# A nanobody against a DUF1413 domain

The starting design was a 126-residue nanobody set against a strand and an adjoining loop of a DUF1413 domain-containing protein from a Hyphomicrobiales bacterium.

Target sequence: MDQNETEKLRKAIAQRPEGQFHLSDLYGEEWDQICIGDKVKLGNAFQKAVASNEFENVEDTGEKHDGGRVYVKGGQD

Starting nanobody: QVQLVESGGGPVEAGGSLRLSCAASGRTSSIRRMAWFRQAPGKEREFLSVLFIDVNYASIADSVKGRFTMSRDPAKITVYLQMNGLKPEDTAVYYCAASSRPGGRIYNSSDPDVDWGQGTQVTVSS

Computed backbone of the complex, before any changes:
Amino acid sequence: MDQNETEKLRKAIAQRPEGQFHLSDLYGEEWDQICIGDKVKLGNAFQKAVASNEFENVEDTGEKHDGGRVYVKGGQD
Amino acid sequence: QVQLVESGGGPVEAGGSLRLSCAASGRTSSIRRMAWFRQAPGKEREFLSVLFIDVNYASIADSVKGRFTMSRDPAKITVYLQMNGLKPEDTAVYYCAASSRPGGRIYNSSDPDVDWGQGTQVTVSS
């Protein structure tokens, strides 16, 4: 996932309340314009980026439901 | 690599409360999440709650939401399960679990990357 996409997603995450989310929530209505093949590529890239600590205050729950993998935004304190 | 010890179980009357504790030792700095499960006689192990440590976020299963609350000691790797309004159907062995893998499935009781405690018995009399 390139630096421009990473910064876009960081901004989207920053605007969200604490709690669970899917990658699709970060794209909003744009998600429906993305073909299935690109959704899969984005999903895999985002999962790897979260595992590499590229997104502060984000944890991968390991669960899949409601149309995709579930992540959580929170705070360290 | 992580040792988990549950405590705080015991007999309690219906409508009562208990607070379970789970103390972690060993390679505790790598723990990413901790969870509570229970297993009643003759039933599958049931997920109750998970705490995502780095983001300090807890999720509670719908079956016990409003009665059970999960929390942690901010100074150490110890988590608690506060159980209120206890019912006879809450009788079970309660287990603490920990996972160090990012994105690991803590809800899957057969996952080899999950460390389990020995359990503590909770018995709710009517």

All structures here were computed, and every verdict on binding is a prediction from a modelled interface, not a measurement. Residues are numbered sequentially along each chain, without an antibody numbering scheme.

The binder's three loops gathered around the target's acidic stretch from E59 to E63. In CDR1, R32 and R33 formed salt bridges with target E59, and R33 also hydrogen-bonded to the backbone of D60 and T61. In CDR2, F52 lay across target E59, T61 and V72, while V55 rested on N57, V58, E59 and G74. Binder Y57 covered target G19 and V72, and binder D54 sat near the like charge of E59. From CDR3, R105 and Y107 leaned on target G62 and E63, respectively.

## The E59 strand and the loop beyond it

The first mutant, F52Y/Y107A, raised predicted affinity and became the best design so far. Y52 covered target E59, T61 and V72 as phenylalanine had, adding a hydroxyl that may suit this partly polar surface. A107 only grazed target E63, so the tyrosine's packing there appeared dispensable. Neither change could be credited separately.

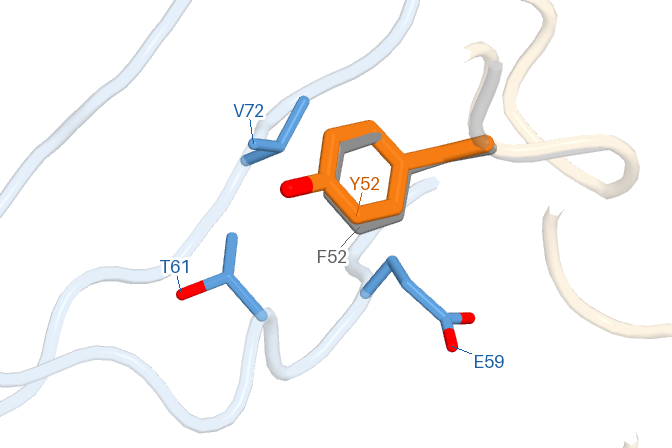
F52Y beside target E59, T61 and V72, with the old side chain in gray, the new one in orange and the target's residues in blue. Here and below, any dashes link polar atoms that lie close in one sampled model; a bond that most other predictions lack is treated as absent in the text.

R105N left predicted affinity about level and was not kept. In the best design so far, R105 lay against target G62 and E63 and formed a salt bridge with the latter. Asparagine preserved the packing without the charge pair, suggesting that the bridge contributed little overall.

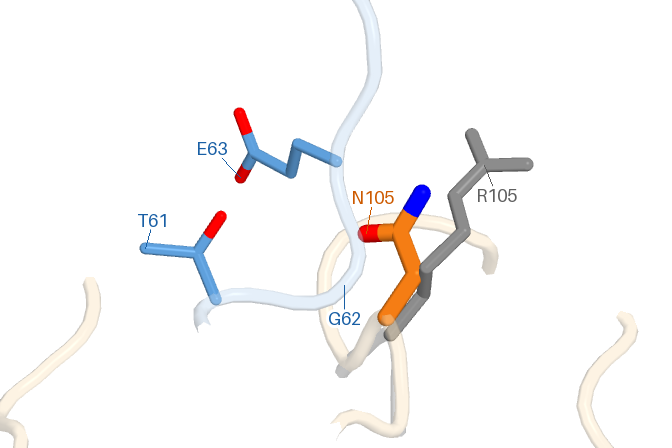
R105N with target T61, G62 and E63.

Y52E/G103S/I106W was far inferior by the score and was discarded. It had no reliable pose. Previously, Y52 had covered target E59, T61 and V72, the G103 backbone had hydrogen-bonded to target R69, and I106 had just brushed E63. Replacing a ring with an acid next to E59 was a plausible source of repulsion, though the other changes may have contributed.

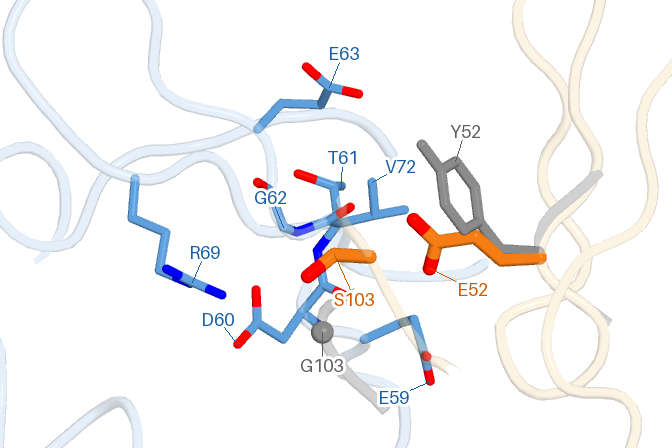
Y52E and G103S laid onto the earlier design's pose, near target E59, T61, R69 and V72.

With R33K, predicted affinity rose, and the lysine was carried forward. Arginine had paired with target E59 and bonded to the backbone of D60 and T61. Lysine gave up the salt bridge, kept the bond to D60 and rested against T61. Meanwhile, binder R32 gained a hydrogen bond to the backbone of target A51, and binder P102 settled against that same helix residue. The slimmer side chain may have let neighboring parts of the binder seat better.

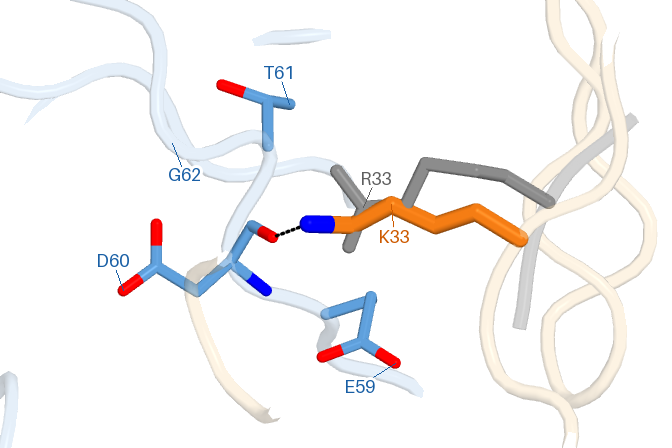
R33K with target E59, D60, T61 and G62.

G104D proved superior by the score and joined the best design so far. Like the glycine before it, aspartate scarcely reached target T61 and G62, but binder K33 gained a hydrogen bond to the T61 backbone. The benefit was therefore probably indirect, perhaps through a restriction of CDR3's flexibility.

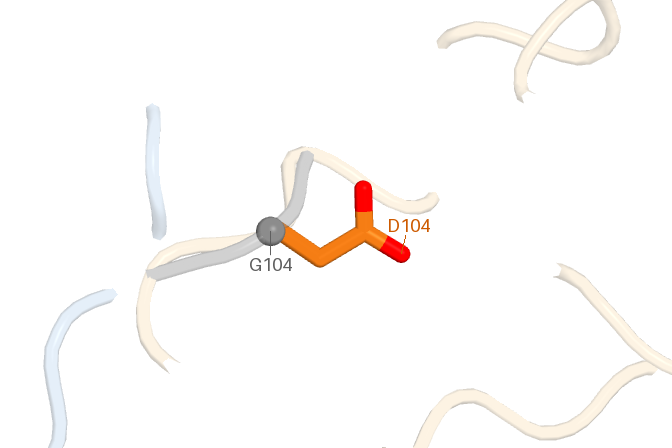
G104D, with no target residue close enough to be drawn.

## The aromatic contacts around V72

Y52F/D104Y sent predicted affinity sharply down and was dropped. The model could not place this mutant with confidence. Y52 had lain on target E59, T61 and V72, whereas D104 had been at the fringe of the interface. Because phenylalanine had made those same contacts in the starting design, the bulky Y104 was a reasonable suspect, but the loss of the hydroxyl at 52 could not be excluded.

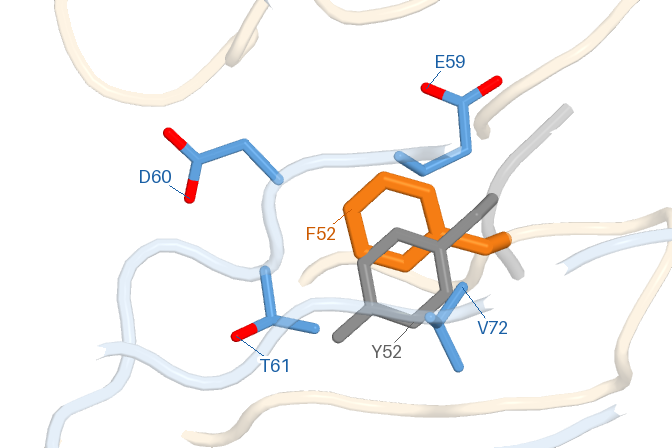
Y52F with target E59, D60, T61 and V72.

Y57R was rejected after a steep fall in predicted affinity. The binder's tyrosine had spread over target E18, G19 and V72, and with arginine no dependable pose emerged. Although a positive charge might seem a match for E18, this patch apparently preferred a flat ring that could cover glycine and valine.

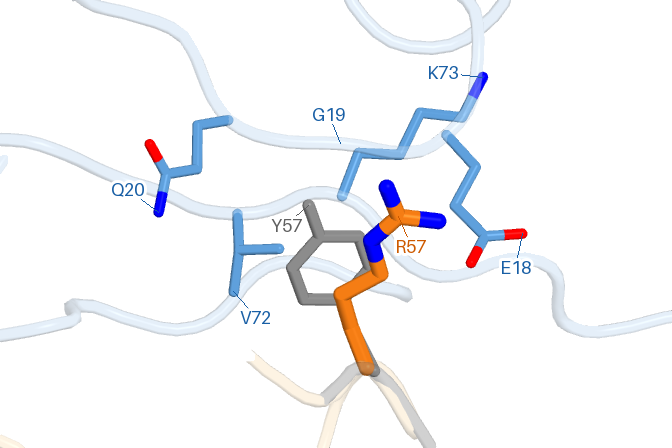
Y57R laid onto the earlier design's pose, near target E18, G19 and V72.

## Between the helix and the E59 strand

K33R/P102R/D104G ranked far below the best design so far by the score and was set aside. R33 bonded to the backbone of target T61 but no longer to D60, while G104 remained peripheral. R102 traded proline's packing on target A51 for a hydrogen bond to N53. Binder R32 lost its bonds to A51 and N53 and its packing on E59, suggesting competition between the arginines at 32 and 102. The mutant also undid two earlier gains, so P102R could not take all the blame.

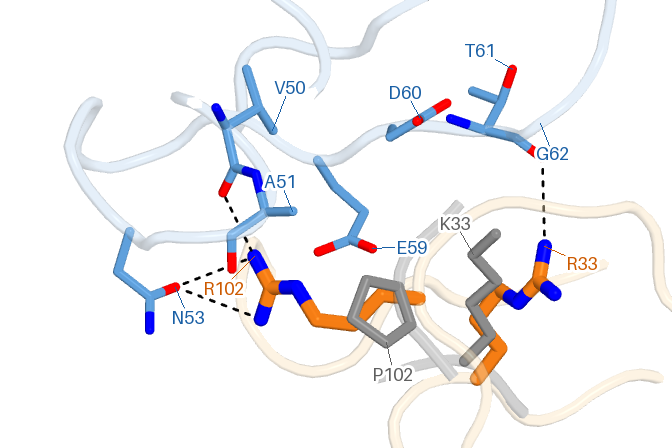
K33R and P102R with target A51, N53, E59, D60 and T61.

For K33R/Y52I/R105T, predicted affinity fell a long way, and none of the changes was retained. No trustworthy pose remained. The changes affected K33's hold on the target backbone at D60 and T61, Y52's cover of E59, T61 and V72, and R105's contacts with G62 and E63. Branched isoleucine may have been a poor substitute for a broad ring, but its effect was not isolated.

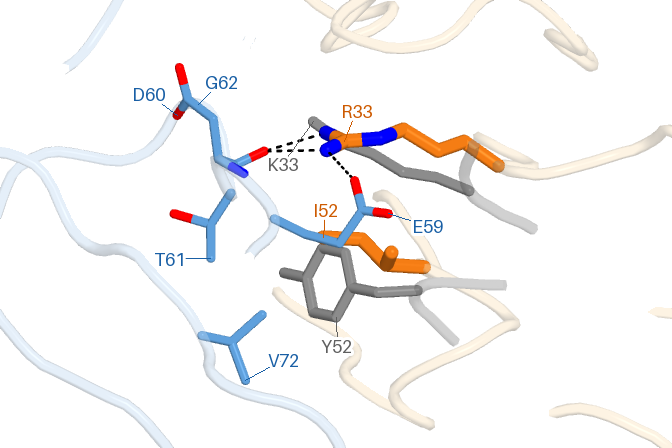
Y52I and K33R with target E59, D60, T61 and V72.

## CDR2 against the strands

Y52L/V55A was heavily inferior by the score and went no further. Its placement on the target was uncertain. Both changes shrank side chains that had flanked target E59, with Y52 extending toward T61 and V72, and V55 toward N57, V58 and G74. Remaining hydrophobic was apparently not enough, and the pair may have left too little surface in contact.

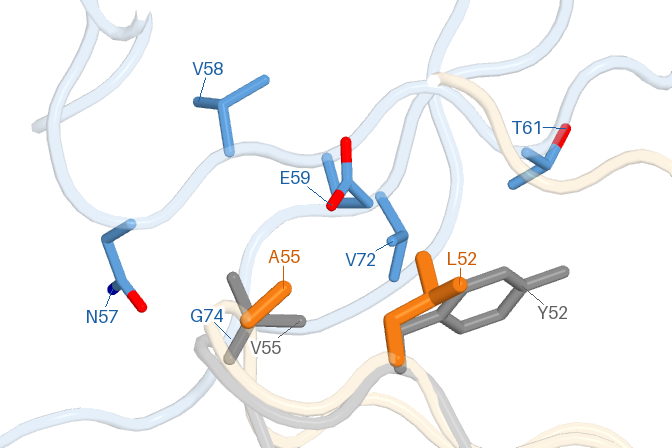
V55A and Y52L laid onto the earlier design's pose, near target N57, V58, E59, T61, V72 and G74.

## CDR3 from E63 to the helix

R105N, now tried with K33 and D104 in place, lifted predicted affinity and was adopted. As before, asparagine kept the packing on target G62 and E63 and gave up the salt bridge. The contacts did not explain why a previously neutral change now helped, and its value apparently depended on the surrounding sequence.

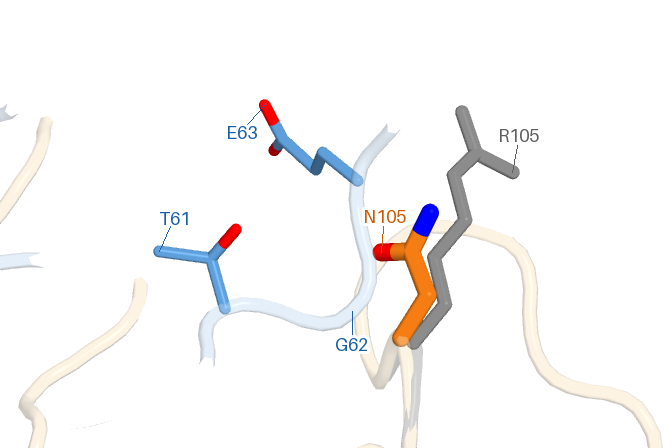
R105N with target T61, G62 and E63.

G103S lowered predicted affinity, so glycine stayed. Serine preserved the backbone hydrogen bond to target R69 and added bonds to Q47 and D60, but binder R32 lost its packing on E59. The new bonds may not have repaid that loss and the cost of stripping water from the polar groups.

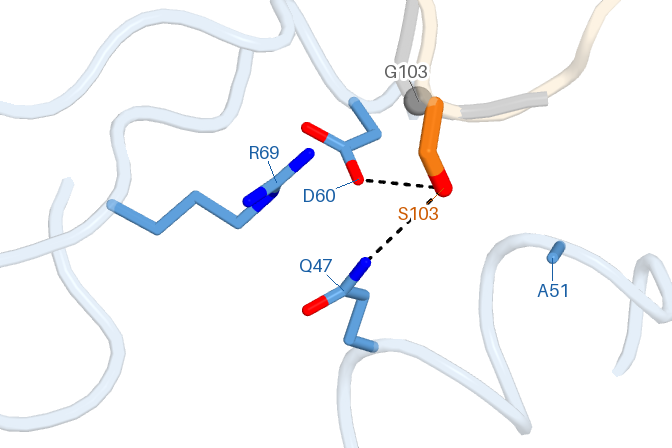
G103S with target Q47, A51, D60 and R69.

P102R/N105R brought a large drop in predicted affinity and was abandoned. R102 kept proline's contact with target A51, bonded to N53 and the V50 backbone, and formed a salt bridge with E59. R105 restored the bridge to E63. However, binder R32 lost its bond to N53 and its packing on E59, and K33 lost its bond to the D60 backbone. Arginine at 102 again seemed to intrude on R32's partners, although reversing the gain at 105 probably cost something too.

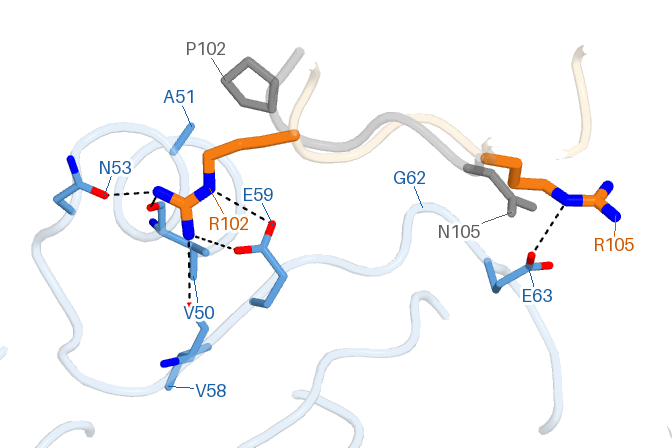
P102R and N105R with target V50, A51, N53, E59 and E63.

## CDR2 and its neighbors around E59

Y52K fared far worse by the score, and tyrosine was retained. With lysine replacing the ring that had covered target E59, T61 and V72, the model found no convincing pose. This single change suggested that the position needed a broad packing surface more than a charge complementary to E59.

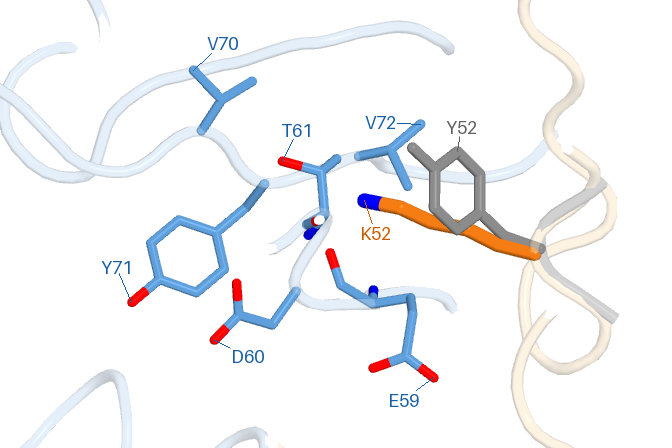
Y52K laid onto the earlier design's pose, near target E59, T61 and V72.

V55P cut predicted affinity severely and was not taken up. The binder's valine had nestled against target N57, V58, E59 and G74, whereas the proline mutant could not be reliably positioned. Proline restricts the backbone and removes its amide hydrogen, which CDR2 may not have accommodated in this sequence.

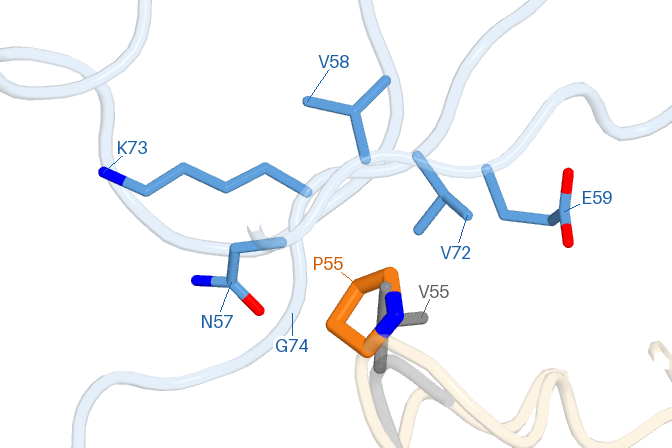
V55P laid onto the earlier design's pose, near target N57, V58, E59 and G74.

D54M/V55P/P102S increased predicted affinity and became the best design so far. D54 had made no lasting contact, while M54 leaned on target N53 and removed a negative charge from the vicinity of an acidic surface. P55 kept valine's contacts with target N57, V58 and E59 and touched K73 in place of G74. S102 stayed against target A51 and added a hydrogen bond to E59.

Elsewhere in the binder, R32 gained packing on target A51 and K33 on E59, while N105 lost touch with E63. Since V55P alone had been so damaging, one or both companion changes apparently made proline acceptable, but their separate contributions were unknown.

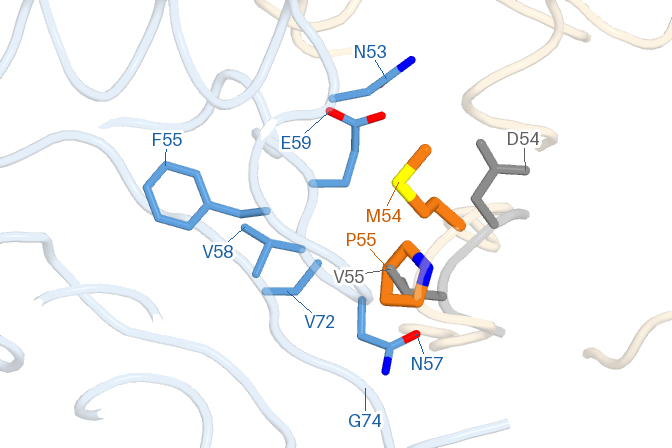
V55P and D54M with target N53, N57, V58, E59 and G74.

G103R made no appreciable difference to predicted affinity and was left out. Arginine maintained the backbone bond to target R69 and added packing on Q47. There was evidently room for a long side chain in this design, so bulk alone was unlikely to explain the earlier result with serine.

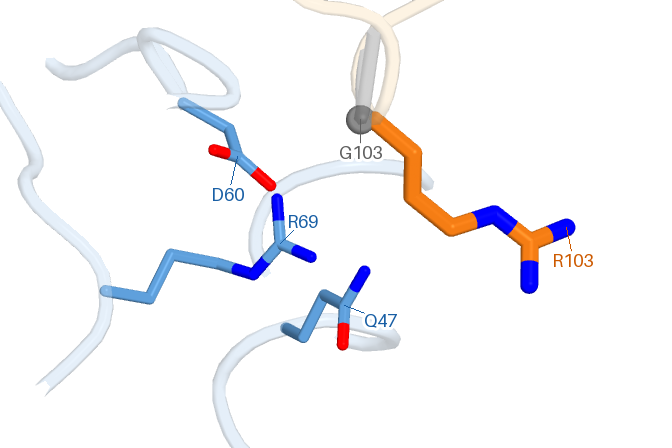
G103R with target Q47, D60 and R69.

## What the target asks of a binder

The best design overall carried R33K/F52Y/D54M/V55P/P102S/G104D/R105N/Y107A. It had a confidently modelled interface and was far superior to the starting design by the score.

Final nanobody: QVQLVESGGGPVEAGGSLRLSCAASGRTSSIRKMAWFRQAPGKEREFLSVLYIMPNYASIADSVKGRFTMSRDPAKITVYLQMNGLKPEDTAVYYCAASSRSGDNIANSSDPDVDWGQGTQVTVSS

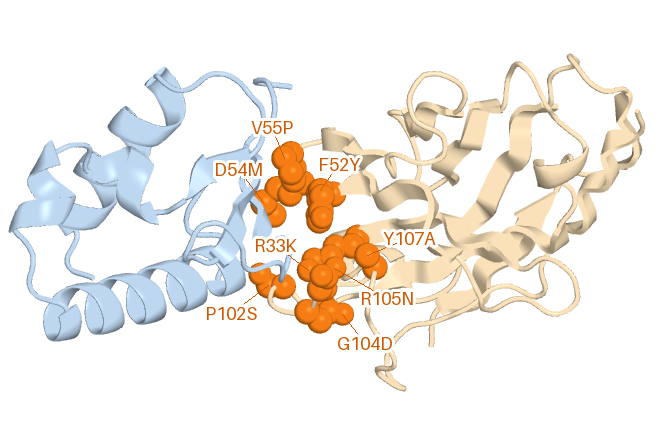
The whole final complex, with the target in pale blue, the binder in pale orange and the side chains that differ from the start as orange spheres.

The predictions favored a binder that surrounded target E59 and reached both the helix at A51 and the patch around V72. Binder R32, which was never varied, paired with E59 and hydrogen-bonded to A51 and N53. Lysine was preferred to arginine at 33, against the target backbone at D60. Aromatic side chains at 52 and 57, both tyrosine in the best design, covered V72 and its surroundings. M54, P55 and the small, polar S102 were favored as a set. Further along CDR3, the predictions supported glycine at 103 for the backbone bond to target R69, with arginine tolerated, followed by aspartate at 104 and a neutral asparagine at 105.

The predictions argued against replacing either aromatic ring with a charged or aliphatic side chain, and against serine at 103, proline at 55 on its own, and combinations containing arginine at 102. Although the site was acidic, extra salt bridges were a poor guide to predicted affinity. The favored designs preserved close packing and left R32's contacts intact.